# A nanobody against a bacterial SCP orthologue domain

The target was a bacterial SCP orthologue domain-containing protein from Actinomycetota, and the sequence used may represent just one of its domains.

Target sequence: MVRTAVRFTLEELAERAPGRSVEIRVPPHGAVQAIEGPRHTRGTPPNVVETDGETWLGLVTGRIAWDEAVADGRVRASGERADLGGHVPFGPRFTG

The binder was a nanobody (VHH) of 120 residues.

Starting sequence: QVQLVESGGGMVQPGGSLRLSCAASGFTFDVLSESWVRRAPGKGPEWVSYIFVKINYTIYADSVKGRFTISRDNAKNTLYLQMNSLKPEDTALYYCAREDKYDGEYYYYWGQGTQVTVSS

Predicted starting complex, target first:
């Protein structure tokens, strides 16, 4: 089910890139905090990435490019550090 | 050490079917995911299908959805791609890929590829 896959991959992101600088939300399925950097402090804009389950799984697998999904609105990234461009897709990209 | 060997490629007419196999050998740990990736002549690699092994969740590229089926035989440590209603644009070298996770480390493996040619 999409919910299980979204939660599984969100937990994997948090394990691959541990930290509390960015909140990744994929409603209604789940959310995690991940990525090294200054954690959010009260009174400052949070770093939030929000998307739907199909887009999230596309990002993780490489079906959907991060920059394209942000540009066309499938991903809403707010805050100065809300950038997953170095963290999705999972694993090394095929280059050869 | 893990080795992945693809097989099942060949020449087939448009509308035909093929089943690709990817046999894994050697010592294995927790298999996180497996996928099929293809490279058509003169083009870069294209992701085809992905399986998150632990939760048995499958995802397909839009171009193959409804025509291709990824599956895995855990007892044989073998990944399959059933390809139906093949089109000339499916002509490519097909690779299987796998990501293992062990003790916080990630290991990624590729096969050598198997050629699929769809032409009349």
């Amino acid at each position: 089910m999409v919910r299980t896959a979204v939660r599984f991959t969100l937990e994997e992101l948090a394990e691959r890139a541990p930290g509390r600088s960015v909140e990744i939300r994929v409603p209604p399925h789940g959310a995690v905090q991940a990525i090294e950097g200054p954690r959010h402090t009260r009174g400052t804009p949070p770093n939030v990435v929000e998307t739907d389950g199909e887009t999230w799984l596309g990002l993780v697998t490489g079906r959907i490019a991060w920059d394209e999904a942000v540009a066309d609105g499938r991903v809403r990234a707010s805050g100065e550090r809300a950038d997953l461009g170095g963290h999705v897709p999972f694993g090394p990209r095929f280059t050869g | 050490q893990v080795q992945l060997v693809e097989s099942g490629g060949g020449m087939v007419q448009p509308g035909g079917s093929l089943r690709l196999s990817c046999a894994a050998s050697g010592f294995t740990f927790d298999v996180l995911s497996e996928s099929w990736v293809r490279r058509a002549p003169g083009k870069g690699p294209e992701w085809v299908s992905y399986i998150f092994v632990k939760i048995n969740y499958t995802i397909y590229a839009d171009s193959v959805k409804g025509r291709f089926t990824i599956s895995r035989d855990n007892a044989k440590n073998t990944l399959y791609l059933q390809m139906n209603s093949l089109k000339p644009e499916d002509t490519a070298l097909y690779y299987c890929a796998r990501e293992d996770k062990y003790d916080g480390e990630y290991y990624y493996y590729w096969g050598q590829g198997t050629q699929v040619t769809v032409s009349s």

Residues are numbered sequentially along each chain, not by an antibody scheme. The site on the target combined a helical surface, including A5, F8, L57, T61 and the charged E12, E15 and R16, with a loop carrying F90, G91, P92 and F94. At the start, the binder's CDR2 lay against the helices, CDR3 reached the charged residues and P92, and framework residues gathered around F94.

Every structure described here, like every gain, loss or lack of effect, came from computation rather than measurement. Each mutant was built on the running best and compared with it.

## The CDRs between the helices and the loop

S33N+E105K, in CDR1 and CDR3, was predicted to strengthen binding and became the running best. Binder S33 had made no lasting contact, whereas N33 lightly brushed target R16, F90 and G91. Position 105 stayed off the target with either charge. Elsewhere, binder Y50 gained a hydrogen bond to the backbone of target F90, and binder A97 settled against target P92. The longer asparagine may have helped seat the target loop, but this pair alone could not assign the credit.

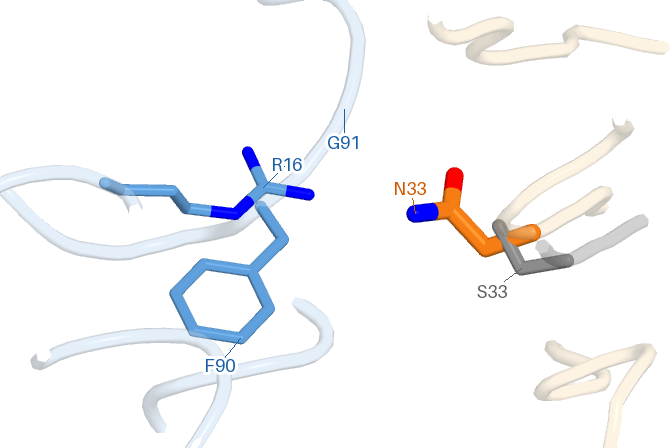
Binder mutation S33N, with the old side chain in gray, the new one in orange, and target R16, F90 and G91 in blue. Here and below, any dashes link polar atoms that lie close in one sampled model; the text goes by what most predictions agree on, which may be fewer bonds.

F52I, in CDR2, was favored by the calculation and was carried forward. The phenylalanine had rested against target T9, V60 and T61, while the isoleucine lay against target F8. A compact aliphatic side chain beside that aromatic ring apparently fitted better, even though it reached less of the target.

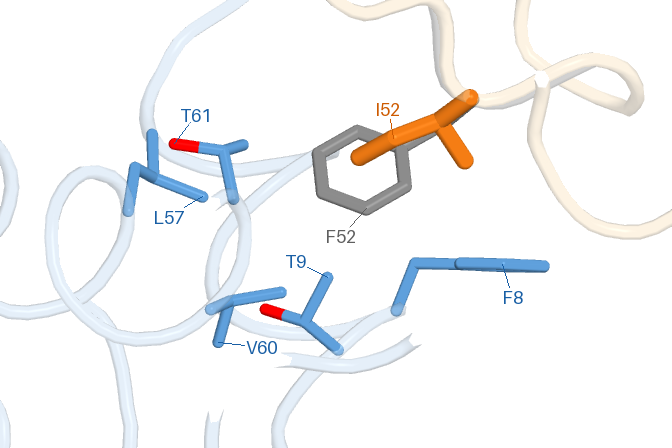
Binder mutation F52I with target F8, T9, L57, V60 and T61.

In CDR3, E99L was predicted to weaken binding greatly and was dropped. The glutamate had formed a salt bridge with target R16 and a hydrogen bond to the backbone of target G91. Leucine could do neither and only grazed target R16 and F90. Binder Y50 also lost its bond to the F90 backbone. New hydrogen bonds from binder Y108 to target R16 and F90 did not compensate, suggesting that a carboxylate linking helix and loop was hard to replace.

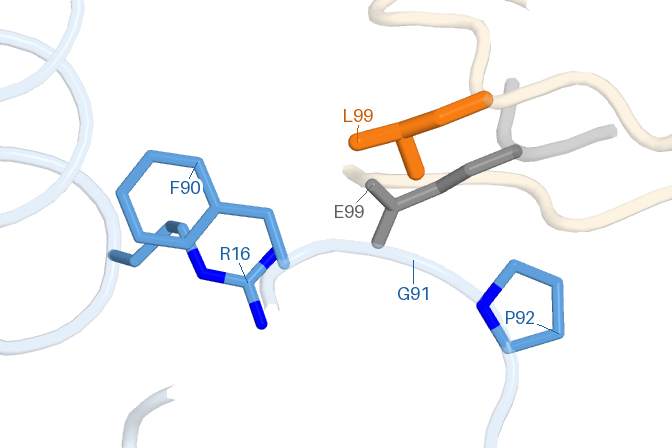
Binder mutation E99L with target R16, F90, G91 and P92.

N33S+Y108D underperformed by a wide margin in silico, leaving the running best unchanged. The serine gave up the light contacts of N33, and the bond from binder Y50 to target F90 disappeared. In CDR3, Y108 had covered target G91 and P92, while D108 met only P92, a poor partner for a charge. Contacts appeared elsewhere, including a salt bridge from binder K101 to target E12, without rescuing the mutant. Either mutation, or both, could have caused the loss.

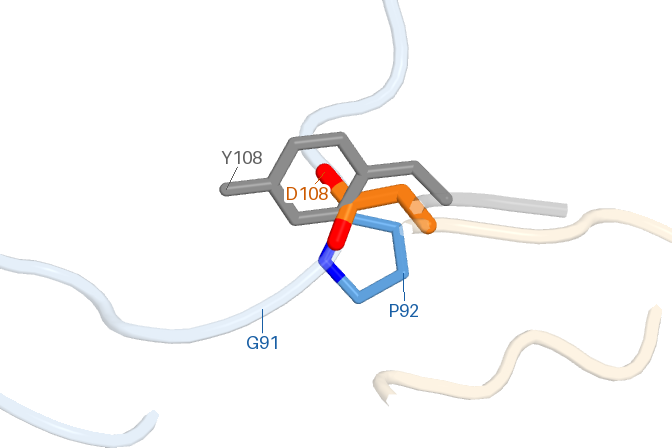
Binder mutation Y108D with target G91 and P92.

## CDR2 along the helices

I55Y was strongly disfavored by the calculation and was not kept. The isoleucine had sat against target A5 and F8, whereas the tyrosine touched T4 and F8. Alanine leaves a shallow nonpolar patch on a helix, and the larger ring may have been unable to settle there.

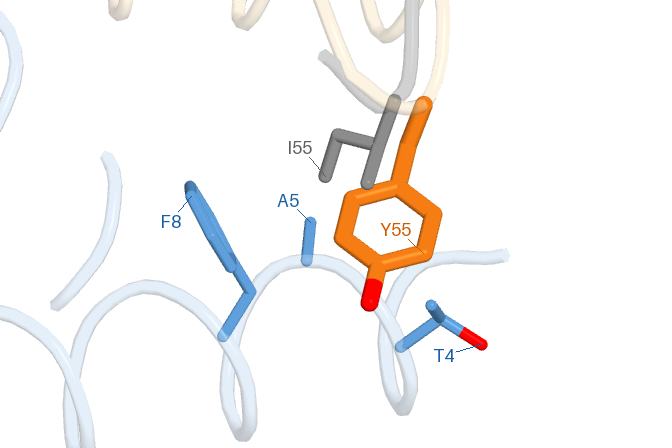
Binder mutation I55Y with target T4, A5 and F8.

Y50S was predicted to impair binding severely, so the tyrosine stayed. Both side chains contacted target T61, but only tyrosine made a hydrogen bond to the backbone of target F90. Serine also carries a hydroxyl, but it was presumably too short to span the gap.

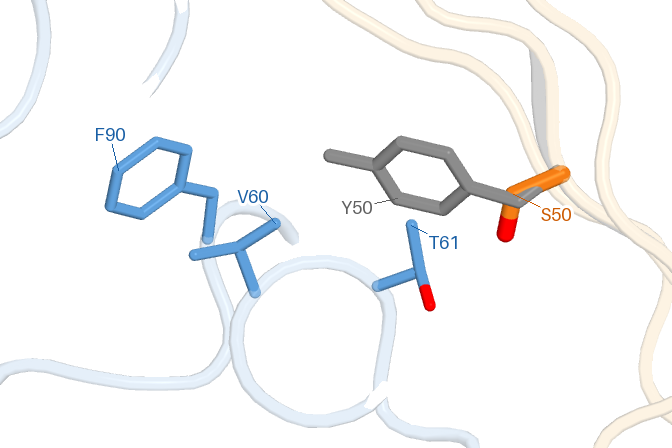
Binder mutation Y50S with target V60, T61 and F90.

The Y57R mutant underperformed in silico and was set aside. The tyrosine had lain against target M1, A5 and L57. Arginine retained M1 and A5 and added a hydrogen bond to the M1 backbone, but lost L57. The new bond seemed a poor trade for a broad ring on this hydrophobic patch.

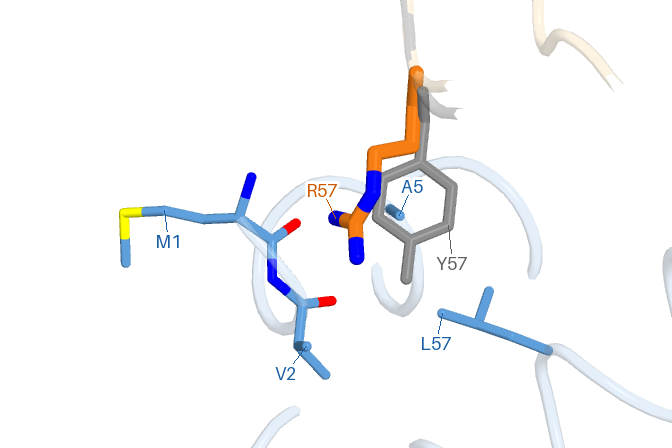
Binder mutation Y57R with target M1, V2, A5 and L57.

## CDR3 and CDR1

R98Y, at the base of CDR3, was predicted to weaken binding and was rejected. The arginine had only skimmed target P92, and the tyrosine made no consistent contact. However, the neighboring binder residue E99 lost its hydrogen bond to the backbone of target G91. R98 may therefore have mattered indirectly, by holding CDR3 in shape.

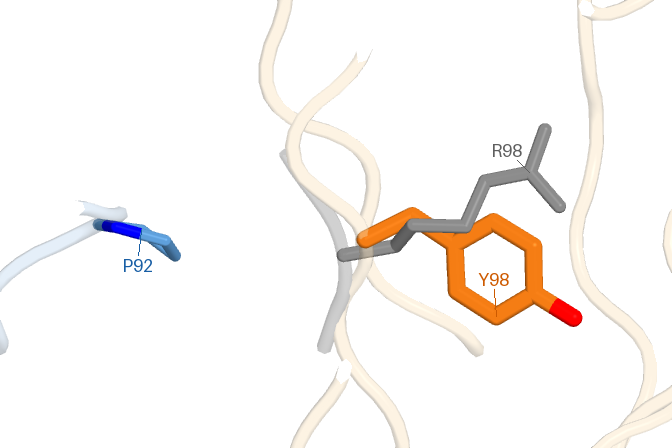
Binder mutation R98Y with target P92.

Y108V, at the other end of CDR3, was predicted to improve binding and joined the running best. Valine contacted target G91 and P92, just as tyrosine had, so the contacts did not explain the gain. Perhaps a small nonpolar side chain suited this glycine and proline surface better than a bulky ring or the aspartate tried earlier.

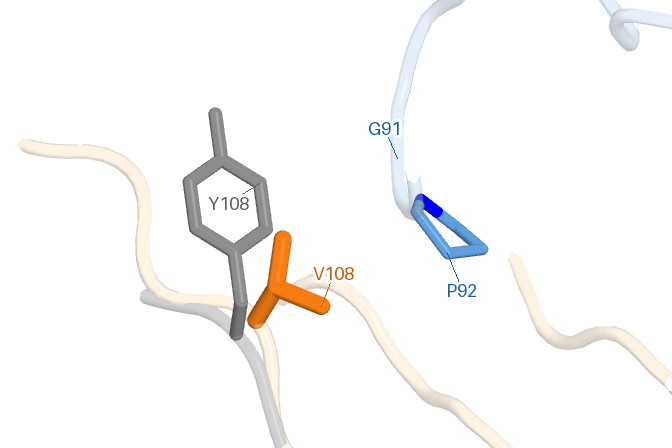
Binder mutation Y108V with target G91 and P92.

F29Y+Y107R left predicted binding about the same and was not adopted. Neither position, in CDR1 and CDR3 respectively, engaged the target before or after. Binder W47 exchanged its packing against target T61 for a hydrogen bond to that residue's backbone, and binder I59 met target R63, with no clear net benefit.

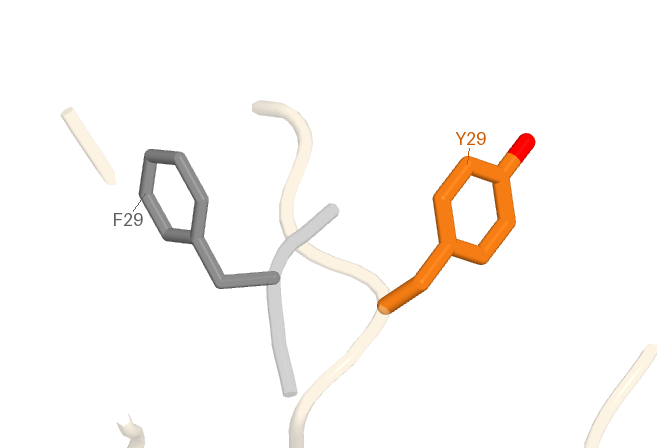
Binder mutation F29Y, with no target residue near enough to draw.

Y102I+Y107R, both in CDR3, was essentially neutral in the calculation, and the running best stood. Neither the old nor the new side chains held a contact with the target, which probably explained the tolerance.

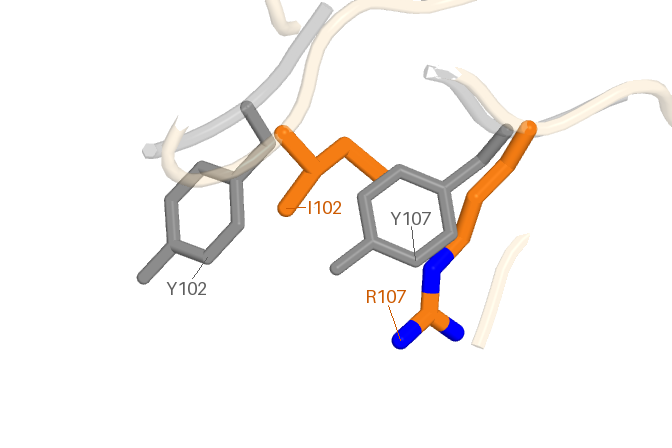
Binder mutations Y102I+Y107R, with no target residue close enough to show.

In CDR1, V31T performed about as well as the running best in silico and was not carried forward. Threonine resembles valine in shape but adds polarity, and neither residue had a steady partner on the target.

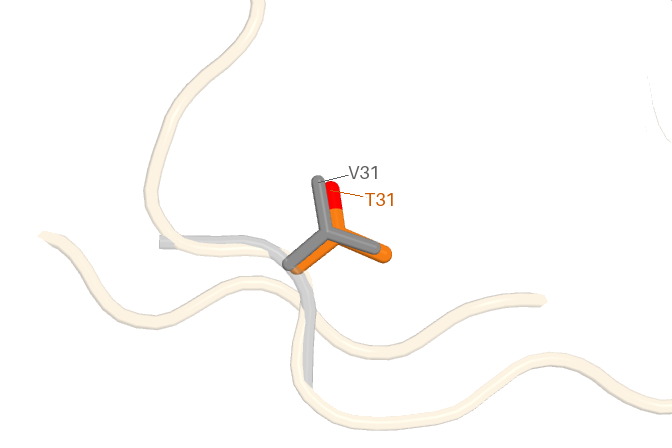
Binder mutation V31T, with no target residue within drawing range.

## The helical face and the edge of the loop

Y57I was heavily disfavored by the calculation and was discarded. The tyrosine had spanned target M1, A5 and L57, but the mutant could not be placed reliably on the target, so its contacts were unknown. Together with Y57R, this suggested that the patch called for a large, flat ring, and that hydrophobicity alone was insufficient.

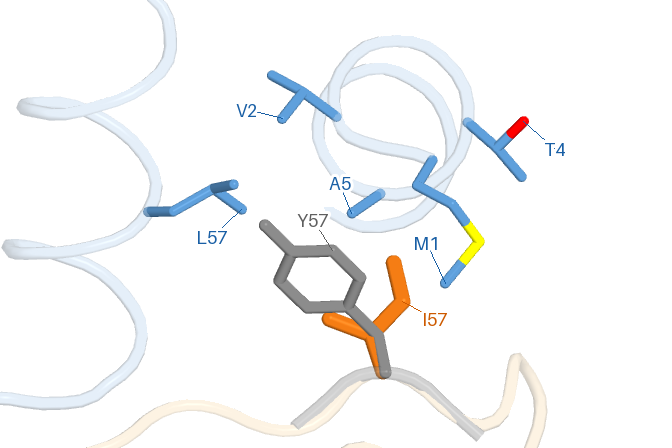
Binder mutation Y57I, laid onto the earlier design's pose, with target M1, V2, T4, A5 and L57.

N33S on its own was predicted to weaken binding sharply, and N33 was retained. The glancing contacts with target R16, F90, G91 and P92 vanished, as did the hydrogen bond from binder Y50 to target F90. Binder I55 gained contact with target T4 and binder Y106 bonded to target E12, without making up the difference. This reversion isolated the value of the asparagine, which probably helped position the target loop for Y50. It also meant that the earlier N33S+Y108D result could not be blamed on the aspartate.

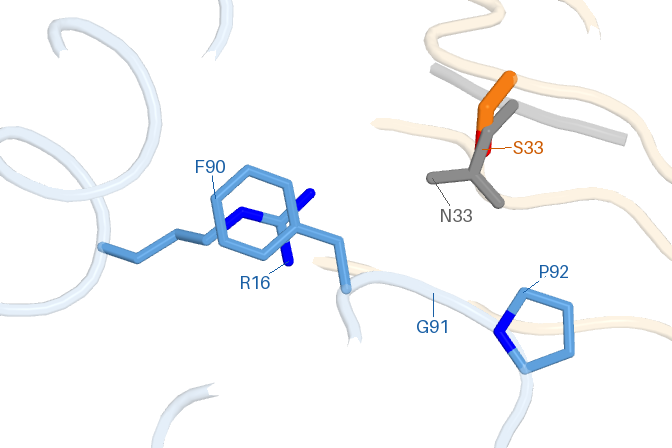
Binder mutation N33S with target R16, F90, G91 and P92.

The I52W mutant greatly underperformed in silico and was dropped. Isoleucine had contacted only target F8, while tryptophan reached F8, T9, L57, V60 and T61, and binder Y106 gained a hydrogen bond to target E12. With isoleucine ahead of both phenylalanine and tryptophan, a plausible reading was that aromatic bulk crowded this space. Touching more of the target did not mean fitting it better.

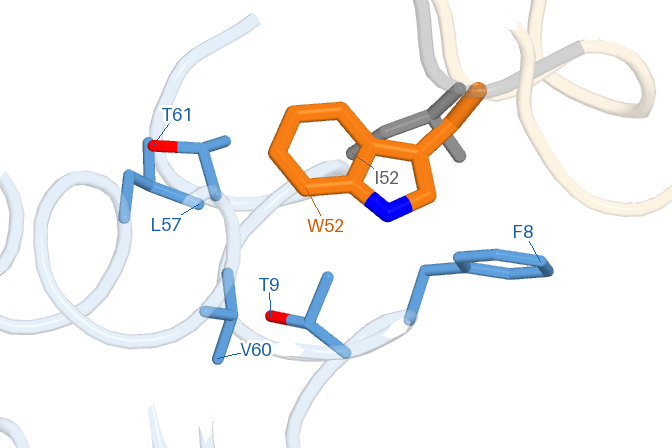
Binder mutation I52W with target F8, T9, L57, V60 and T61.

Y50N+K101R was predicted to impair binding greatly, and neither mutation was kept. Like serine before it, binder N50 stayed against target T61 but lost the bond to the F90 backbone. In CDR3, R101 formed a salt bridge with target E12, where K101 had paired with E15. Added binder contacts around target T61, G62 and R63 did not offset the loss. The Y50S result pointed toward position 50, although K101R was never tested alone.

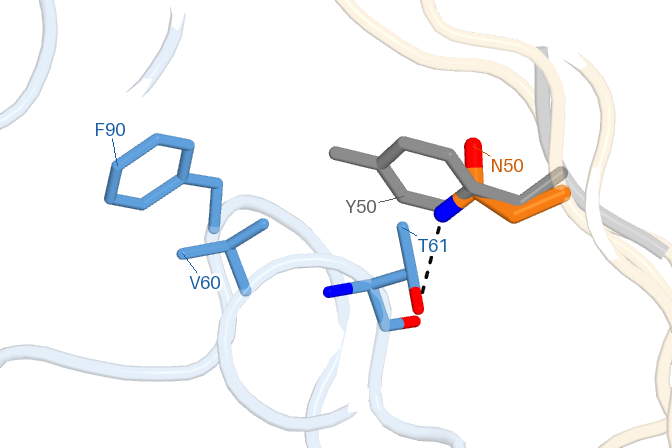
Binder mutation Y50N with target V60, T61 and F90.

I55Y, now made on the running best containing V108, was again strongly disfavored by the calculation and was rejected. Isoleucine had contacted target A5 and F8, and this time tyrosine held only F8. The loss of A5 in both backgrounds supported the idea that the ring fitted this patch poorly.

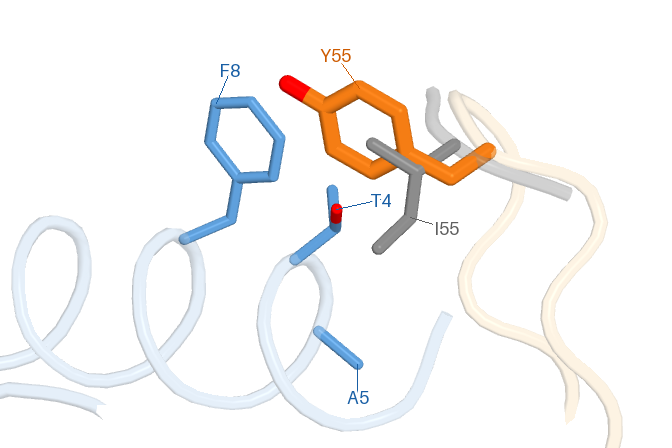
Binder mutation I55Y with target T4, A5 and F8.

## The whole interface

The best design overall was S33N+F52I+E105K+Y108V. It far outperformed the starting nanobody in silico, and its interface was predicted with confidence.

Final sequence: QVQLVESGGGMVQPGGSLRLSCAASGFTFDVLNESWVRRAPGKGPEWVSYIIVKINYTIYADSVKGRFTISRDNAKNTLYLQMNSLKPEDTALYYCAREDKYDGKYYVYWGQGTQVTVSS

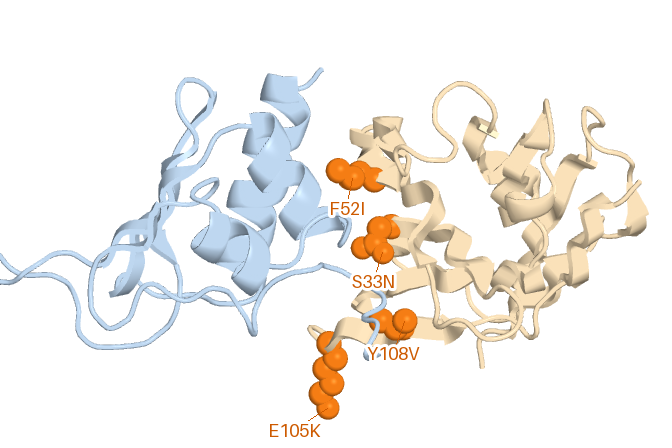
The final complex, with the target in pale blue, the binder in pale orange, and the side chains that differ from the start as orange spheres.

Along the target's helices, the predictions favored closely fitted hydrophobic side chains in CDR2: isoleucine at 52 against target F8, isoleucine at 55 against A5 and F8, and tyrosine at 57 across M1, A5 and L57.

Toward the target's loop, they favored polar groups with the reach to bond to its backbone. These were binder Y50, bonded to F90 with apparent support from binder N33, and binder E99, bridging target R16 and G91. Valine at 108 was preferred to tyrosine over target G91 and P92. The final model also paired binder K101 with target E15 and placed framework V37, P45, W47 and W110 around target F94, though no mutant isolated their contributions or that of binder K105.

The predictions argued against aromatic bulk at binder positions 52 and 55, shorter side chains at 33 and 50, removal of the ring at 57 or the carboxylate at 99, and tyrosine in place of R98. The mutations tried at 29, 31, 102 and 107, away from the target, made little predicted difference.